Target: bacterial elongation factor G.

Target sequence: MINVVVKGMGELHLEIIVDRMRREFKVEANIGAPQVAYRETITKSAEIDYTHKKQSGGAGQFARIKLVFEPLETGQGFQFESKIVGGAVPKEYIPGVEKGLTAAKESGVVAGFPMIDFKATLIDGAYHDVDSSVMAFEIAAKTAYKEGIAKAAPRLLEPVMKVEVVTPEEYMGDIIGDINSRRGQISGMEPRGNAQVINASVPLSAMFGYVNTLRSMSQGRAQYTMIFSHYDQVPQAIADEIKSKAS

Starting binder sequence: SKEELQQELIEILFYVAQFAKDRGEPNVRVIVELPKEEFADLEQLEEIVKFIKEEYGVNIELIFTQ

Structure prediction before any mutation:
């Protein structure tokens, strides 16, 4: 259990708190800026027809599944549906497919980050009276996921924050320029009394240290709030860098 | 202001989360020696704590001692 005490009125607290934690826990290295955990998603639909067939001595394993993977809107999470007709996959084995996919989605194919916002539909399959089992279908699903997702144009995602900045008008130009330099997107601006409100979407990774930058830029007369909004695609150059470090 | 104090606390929560994650400690208690009323939006703090649990795997318990 780690206990961290925060006191005072918030002036230059972060550096003092970080330094205290470093000394209390005897960490010699700098406590760096927080690292952002990425996610993965797919951007195209893809179909995979996969057969798991393994013979080990006298025992066999058999499961054939046909899955359709398709992207969902942001925030929908993982969905699984079966459209099996005519007993092509017995009802007792279908939970194995879902279990395999539920486990496999925790590691994407681009850089190994959890896969989100996609649907898997089991549309067809085959079984063997002796060699099929719930486990065989689970194994088939895990392999079919890896191969099928790779065909669905998978992409890295990063968390994006909804940011609202309230500022006197005289600082708007500098604030907007700084937001843009952080890969931010301005979504709106509106007056509020004698101030202006800037609404933006900004990657979380670019928001660390923003309190100090905004205070300096606005002579302490601007303020902001931020909340998590959604995951969005990482620019390709950054994605390539992340992928190379993961391998 | 209340808004500045809020955002400074939020940033502190992310640094604490990263520190705890690096040490393999899933539980952190952040003791704030200021009244709740000094903070602009307690619901936002709860949302950030929830996001940190999902993103970093760290459970932060915020305690206001005044």
């Amino acid at each position: 259990m780690i206990n961290v005490v925060v006191k005072g009125m918030g002036e230059l607290h972060l550096e003092i708190i970080v330094d205290r934690m470093r000394r209390e826990f005897k960490v010699e290295a700098n406590i760096g800026a927080p690292q952002v955990a990425y996610r993965e998603t797919i951007t195209k639909s893809a179909e995979i027809d996969y057969t798991h067939k393994k013979q080990s001595g006298g025992a066999g394993q058999f499961a054939r599944i046909k899955l359709v993977f398709e992207p969902l809107e942001t925030g929908q999470g993982f969905q699984f549906e079966s459209k099996i007709v005519g007993g092509a996959v017995p009802k007792e084995y279908i939970p194995g497919v879902e279990k395999g996919l539920t486990a496999a989605k925790e590691s994407g194919v681009v850089a190994g980050f959890p896969m989100i916002d996609f649907k898997a539909t089991l549309i067809d399959g085959a079984y063997h009276d002796v060699d099929s089992s719930v486990m065989a279908f689970e194994i088939a699903a895990k392999t079919a996921y890896k191969e099928g997702i790779a065909k669905a144009a998978p992409r890295l995602l990063e968390p994006v924050m909804k940011v609202e900045v309230v500022t006197p008008e005289e600082y708007m130009g500098d604030i907007i320029g700084d937001i843009n330099s952080r890969r931010g997107q301005i979504s709106g601006m509106e007056p509020r009394g004698n101030a202006q409100v800037i609404n933006a979407s900004v990657p979380l990774s670019a928001m660390f240290g923003y309190v100090n930058t905004l205070r300096s830029m606005s002579q302490g007369r601007a303020q902001y709030t931020m909340i998590f909004s959604h995951y969005d695609q990482v620019p390709q150059a950054i994605a390539d860098e992340i992928k190379s470090k993961a391998s | 202001s209340k808004e500045e104090l809020q955002q400074e606390l939020i940033e502190i929560l992310f640094y604490v989360a990263q520190f705890a994650k690096d040490r393999g400690e899933p539980n952190v208690r952040v003791i704030v020696e200021l009244p709740k009323e000094e903070f602009a939006d307690l619901e936002q703090l709860e949302e950030i704590v929830k996001f940190i649990k999902e993103e970093y795997g760290v459970n932060i318990e915020l305690i206001f001692t005044q």

All structures and binding effects here are model predictions, and experiments might show something different.

## Design 1: Glu33→Ala

Per the model, binding after Glu33→Ala moves downward relative to the starting binder, which remains the current lead. Glu33, in a binder loop, lies against target Val5 and Lys7 and shares a backbone hydrogen bond with target Val6. Alanine could keep that bond, so lost side-chain contact is the likelier cost, though the variant cannot be placed reliably.

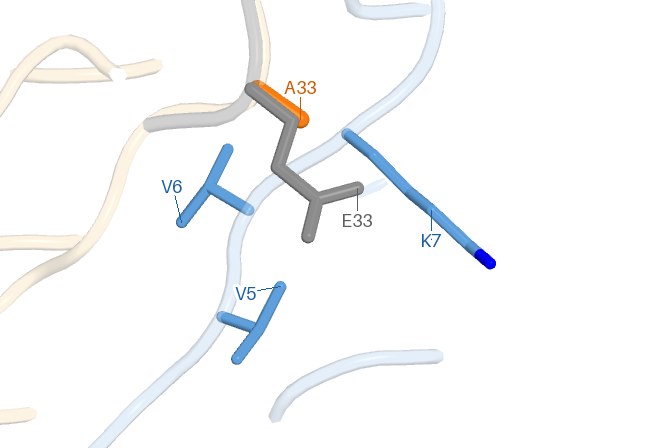
Glu33→Ala laid onto the earlier pose, with the old side chain gray, the new one orange, and target Val5, Val6 and Lys7 blue. In every panel, a dashed line is a polar contact in that particular model; a bond that most other predictions lack is treated as absent in the text.

## Design 2: Gln18→Tyr, Leu34→Tyr

With Gln18→Tyr and Leu34→Tyr, binding to the target drops, per the model. Gln18, on the binder's first helix, contacts target Pro34 and Gln35 and hydrogen-bonds to the latter's backbone. Binder loop residue Leu34 rests against target Gly8. The rings may be too bulky, but there is no dependable pose, and neither substitution is tested alone.

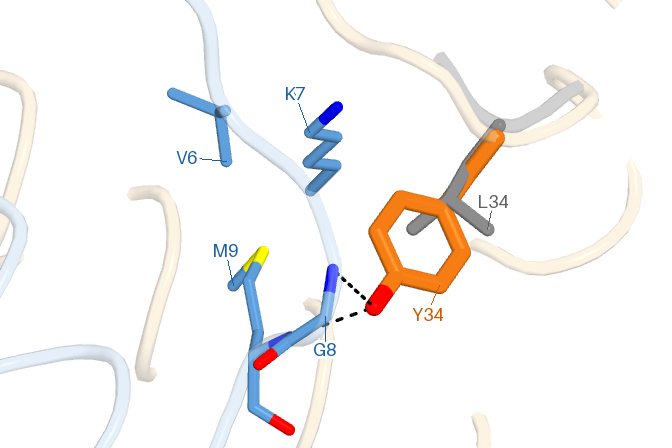
Leu34→Tyr beside target Val6, Lys7, Gly8 and Met9.

## Design 3: Glu8→Ser, Ile31→Met

The mutant with Glu8→Ser and Ile31→Met should bind less avidly than the current lead, according to the model. Binder Glu8, on the first helix, touches target Val211 and forms a salt bridge with target Arg215. Binder strand residue Ile31 pairs its backbone with target Val4 and Val6 and leans on Val5 between them. Serine has less reach and methionine less preference for strands; either could matter, but the new arrangement is uncertain.

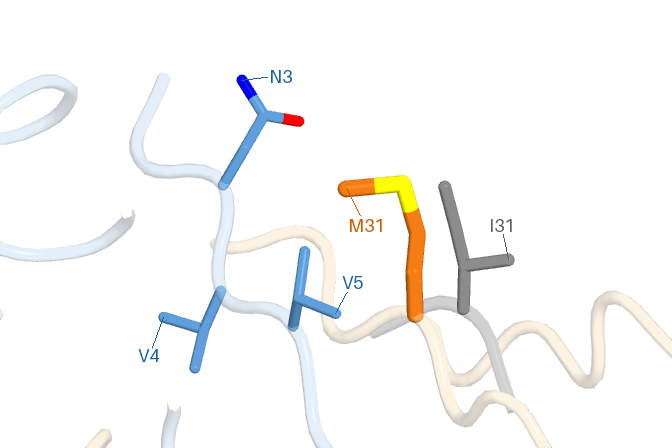
Ile31→Met beside target Asn3, Val4 and Val5.

## Design 4: Gln44→Leu, Tyr56→Phe

Within the binder, Gln44→Leu and Tyr56→Phe together decrease predicted affinity. Both original residues reach from the second helix to hydrogen-bond with the target backbone, Gln44 at target Met226 and Tyr56 at target Gln35. Gln44 also touches target Ile227. Neither replacement side chain can hydrogen-bond, a plausible cause that cannot be checked without a reliable pose.

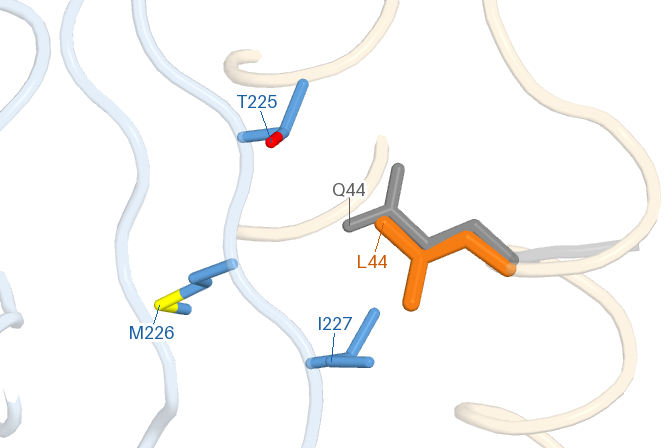
Gln44→Leu laid onto the earlier pose, with target Thr225, Met226 and Ile227.

## Design 5: Ile10→Phe, Ala20→Tyr

Predicted binding verdict for Ile10→Phe with Ala20→Tyr: greatly worsened. On the binder's first helix, Ile10 only grazes target Met226, as Ala20 does target Ile2. Light contact need not mean spare room. The rings may crowd the interface or the binder's own fold, although the model settles on no clear placement.

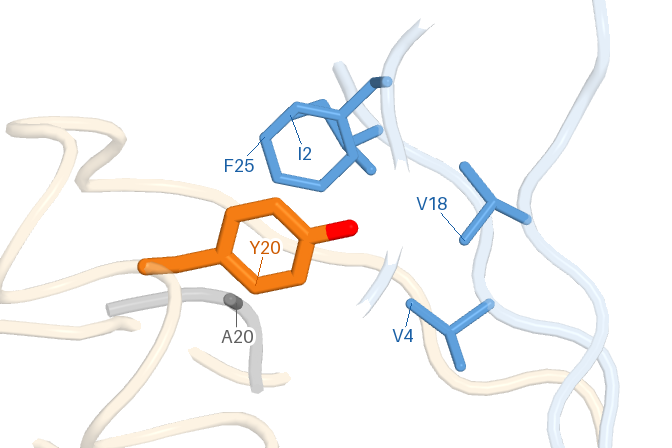
Ala20→Tyr with target Ile2, Val4, Val18 and Phe25.

## Design 6: Glu11→Met

Modelled binding after Glu11→Met moves downward from the current lead. Glu11, on the binder's first helix, sits against target Leu14 and Phe208 and hydrogen-bonds to the backbone of target Gly209. Methionine could suit the nonpolar neighbours but lacks the carboxylate, which suggests the polar bond matters. Its own contacts are unresolved.

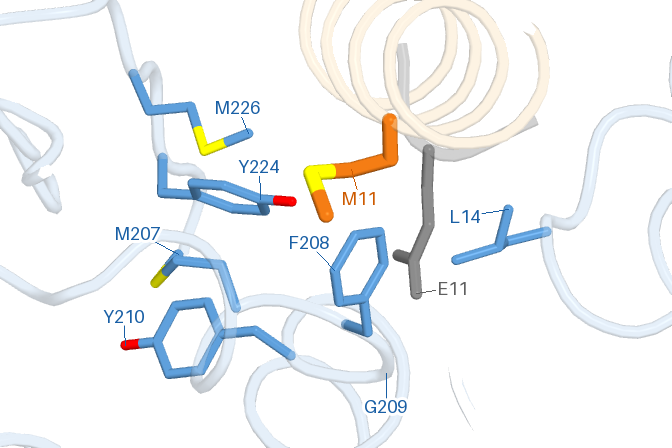
Glu11→Met among target residues including Leu14, Phe208 and Gly209.

## Design 7: Glu8→Gln, Gln18→Ser

With Glu8→Gln and Gln18→Ser, binding rises sharply, per the model. This design becomes the current lead, and both first-helix substitutions carry forward.

Binder Gln8 still touches target Val211 but gives up the salt bridge to target Arg215. Binder Ser18 keeps the contacts with target Pro34 and Gln35, including the backbone hydrogen bond. Elsewhere, binder Glu4, Gln7 and Phe19 gain contact with target Arg215, Val211 and Val18, respectively, while some links to target Met1 and Ile2 disappear. The helix may seat better, but neither substitution can take the credit alone.

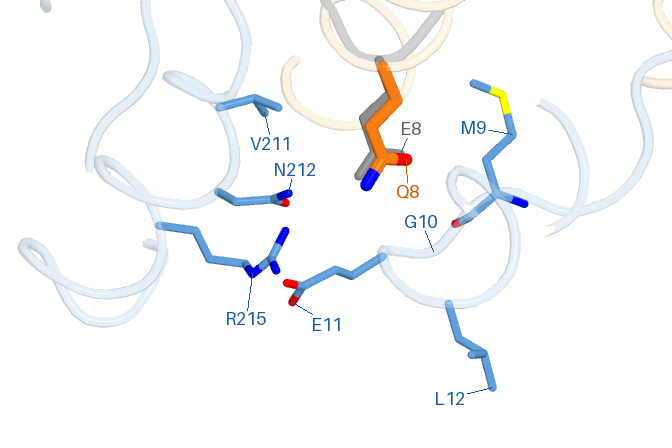
Glu8→Gln among target residues including Leu12, Val211 and Arg215.

## Design 8: Glu54→Arg

The Glu54→Arg mutant is expected to bind about as the current lead does, and is not kept. Glu54, on the binder's second helix, only brushes target Arg39. Arginine does likewise and also skims target Phe228. Tolerance of a charge reversal suggests a peripheral position.

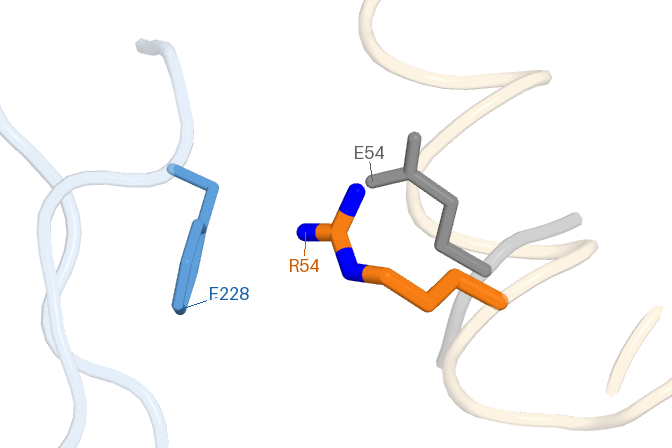
Glu54→Arg near target Phe228.

## Design 9: Gln44→Glu, Glu55→Asp

Within the binder's second helix, Gln44→Glu and Glu55→Asp greatly decrease predicted affinity. Glu44 retains contact with target Thr225 and a hydrogen bond to the target's Met226 backbone. Asp55 keeps the salt bridge to target Arg39 and hydrogen bond to target Tyr231, but the shorter side chain no longer nestles against either. Farther away, binder Tyr15 loses its links to target Val18 and Gly32. This pair cannot separate the effects of added charge and shortened reach.

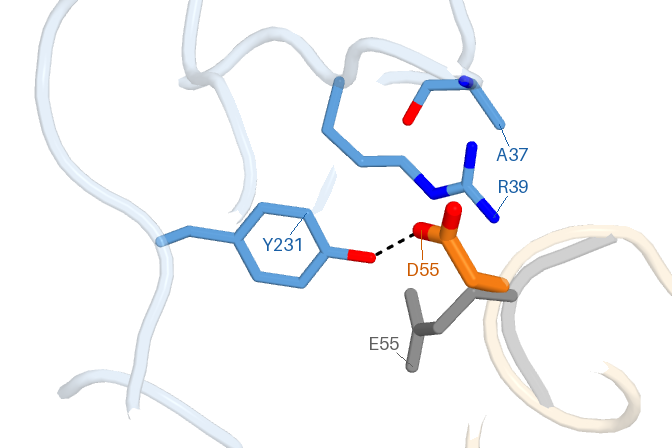
Glu55→Asp with target Ala37, Arg39 and Tyr231.

## Design 10: Phe19→Tyr

Computed binding verdict for Phe19→Tyr: much worsened. Phe19, on the binder's first helix, fills a largely nonpolar site formed by target Val18, Met21, Arg22, Phe25 and Val27. Tyrosine keeps only Phe25 from that set and meets target Ile2 instead. The hydroxyl is probably hard to bury here, displacing the ring.

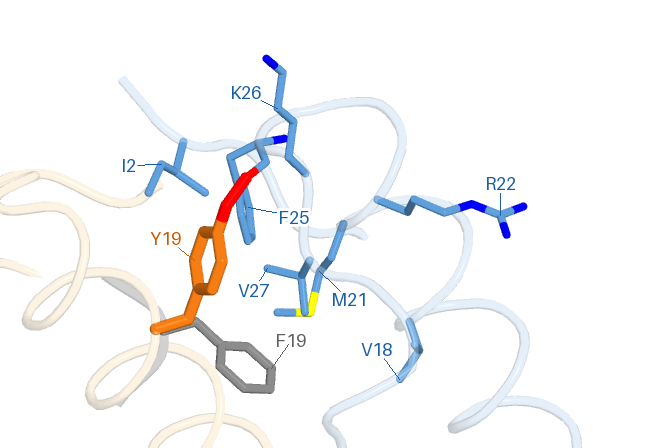
Phe19→Tyr among target residues including Ile2, Val18, Met21 and Phe25.

## Design 11: Gln44→Glu

Per the model, binding after Gln44→Glu alone moves far below the current lead, so Design 9's loss need not involve Asp55. The contact with target Thr225 and hydrogen bond to target Met226 persist, leaving the result unexplained by local contacts. A negative charge may be costly against this target strand. As in Design 9, binder Tyr15 also parts from target Val18, and binder Val16 from target Met21.

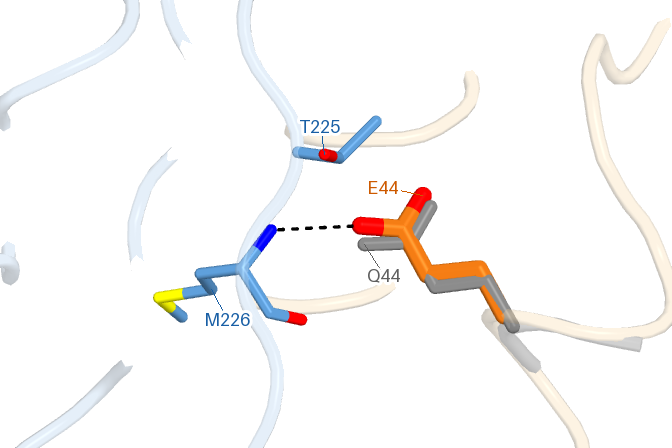
Gln44→Glu beside target Thr225 and Met226.

## Design 12: Val16→Trp, Glu33→Phe

With Val16→Trp and Glu33→Phe, modelled binding drops steeply. Binder Val16, on the first helix, fits against target Val4 and Met21, where tryptophan may be too large. Phenylalanine at binder loop position 33 removes an acidic side chain beside target Val5 and Lys7. No trustworthy pose emerges, and either substitution could be responsible.

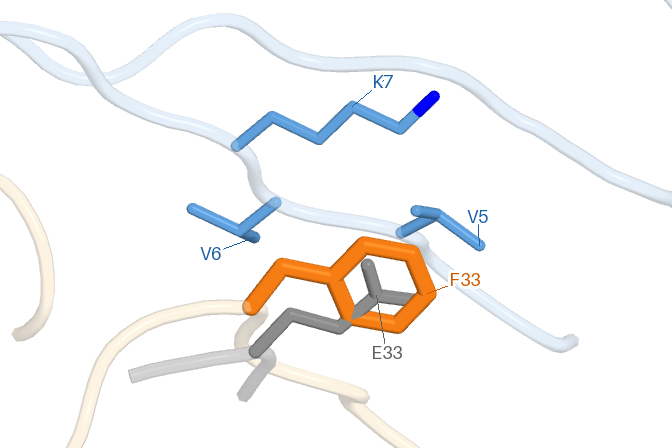
Glu33→Phe beside target Val5, Val6 and Lys7.

## Design 13: Phe19→Glu

The Phe19→Glu mutant is predicted to bind far less avidly than the current lead. The binder's ring engages target Val18, Met21, Phe25 and their neighbours, whereas glutamate makes no lasting target contact. Together with Design 10, this suggests that the site needs nonpolar bulk and accommodates polar groups poorly.

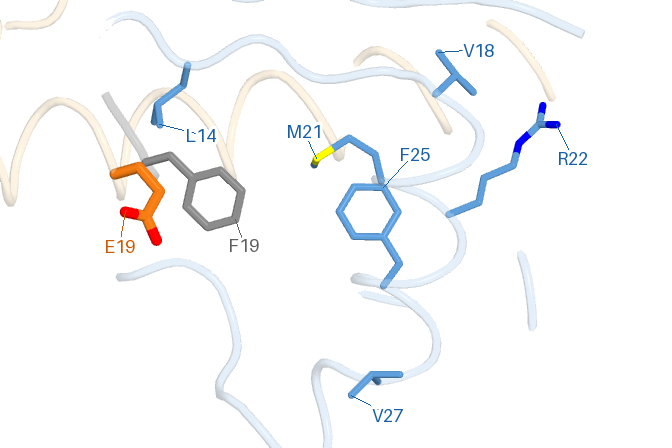
Phe19→Glu with target Leu14, Val18, Met21, Arg22, Phe25 and Val27.

## Design 14: Tyr15→Phe

Within the binder's first helix, Tyr15→Phe greatly decreases computed affinity. Tyr15 lies against target Val18, Ala33 and Pro34 and hydrogen-bonds to the backbone of target Gly32. Phenylalanine loses that bond and lies among target Leu14, Val18, Met21 and Ile31. The hydroxyl appears to anchor the ring toward the target loop, a role the new nonpolar contacts do not seem to replace.

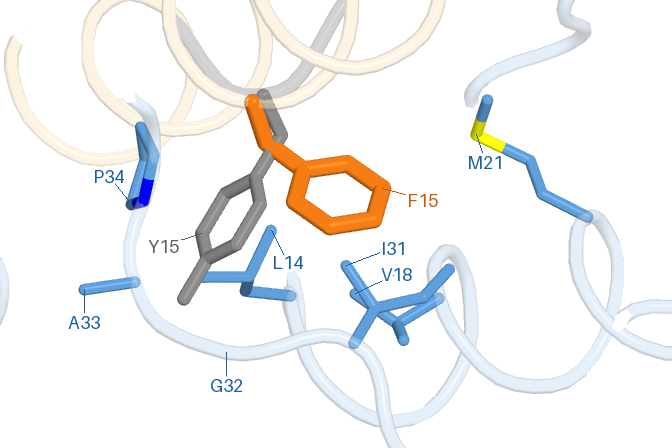
Tyr15→Phe among target residues including Val18, Met21, Gly32 and Pro34.

## Design 15: Asn27→Arg

Predicted binding verdict for Asn27→Arg: about steady, so the current lead stays. At this binder strand position, both residues touch target Met1. The extra length and charge find no new partner, which may explain the indifference.

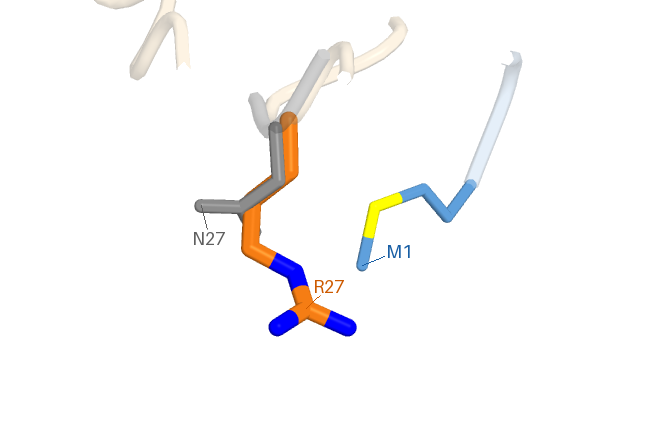
Asn27→Arg beside target Met1.

## Design 16: Val16→Met, Val30→Met

Per the model, binding after Val16→Met and Val30→Met moves neither clearly up nor down, and the pair is not kept. On the binder's first helix, Met16 retains target Val4 and trades target Met21 for Phe25. On the binder strand, Val30 only skims target Val4 and Val6, while Met30 makes fuller contact with Val6. These flexible nonpolar side chains seem to rearrange the packing without net benefit.

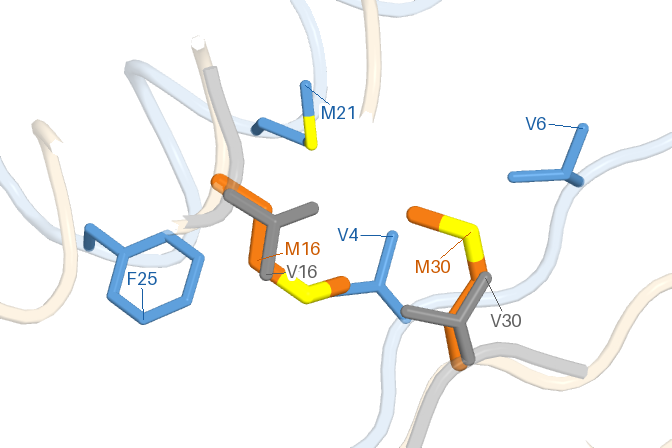
Val16→Met and Val30→Met with target Val4, Val6, Met21 and Phe25.

## Design 17: Gln6→Ser

With Gln6→Ser, binding rises, per the model, and this design becomes the current lead. Neither residue at this first-helix position holds a consistent target contact. Elsewhere, binder Leu34 gains contact with target Gly8, and binder Glu47 with target Ile227. The effect is presumably indirect; the contacts do not show how it arises.

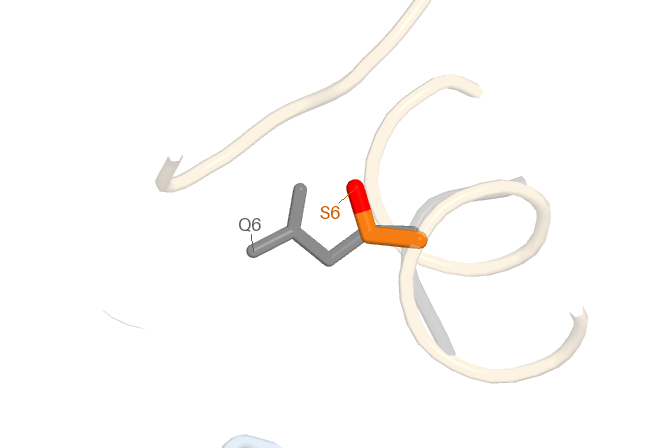
Gln6→Ser, with no target residue close enough to be drawn.

## Final design

The best design overall carries Gln6→Ser, Glu8→Gln and Gln18→Ser. It is predicted to bind far better than the start, with a confidently modelled interface.

Final binder sequence: SKEELSQQLIEILFYVASFAKDRGEPNVRVIVELPKEEFADLEQLEEIVKFIKEEYGVNIELIFTQ

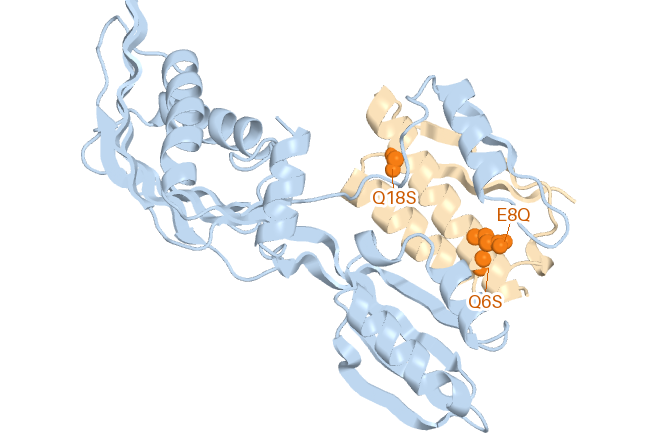
The whole final complex, with the target pale blue, the binder pale orange and side chains that differ from the start as orange spheres.

## What the target wants

On the binder's first helix, the predictions favor two distinct aromatic residues: a nonpolar Phe19 against target Val18, Met21 and Phe25, and a Tyr15 able to hydrogen-bond to target Gly32. They also favor Glu11 by the target's Gly209 backbone, Gln8 and Ser18 as a pair, and Ser6 away from direct contact. Position 16 appears to suit a moderate nonpolar side chain.

Binder residues 27, 29, 31 and 33 pair through their backbone with the target's Ile2–Val6 strand, and the predictions favor keeping Glu33 and, less certainly, Ile31. On the second helix they favor neutral Gln44 over glutamate. Binder Phe51, Glu55 and Tyr56 add nonpolar packing, a salt bridge and hydrogen bonds, though none is tested alone.

The predictions argue against polar groups at binder position 19, a negative charge at 44, and removing side-chain groups that bond to the target backbone. Every design that adds aromatic rings at new positions also fares worse, although these come only in pairs. Arginine at peripheral positions 27 or 54 is tolerated but brings no predicted gain.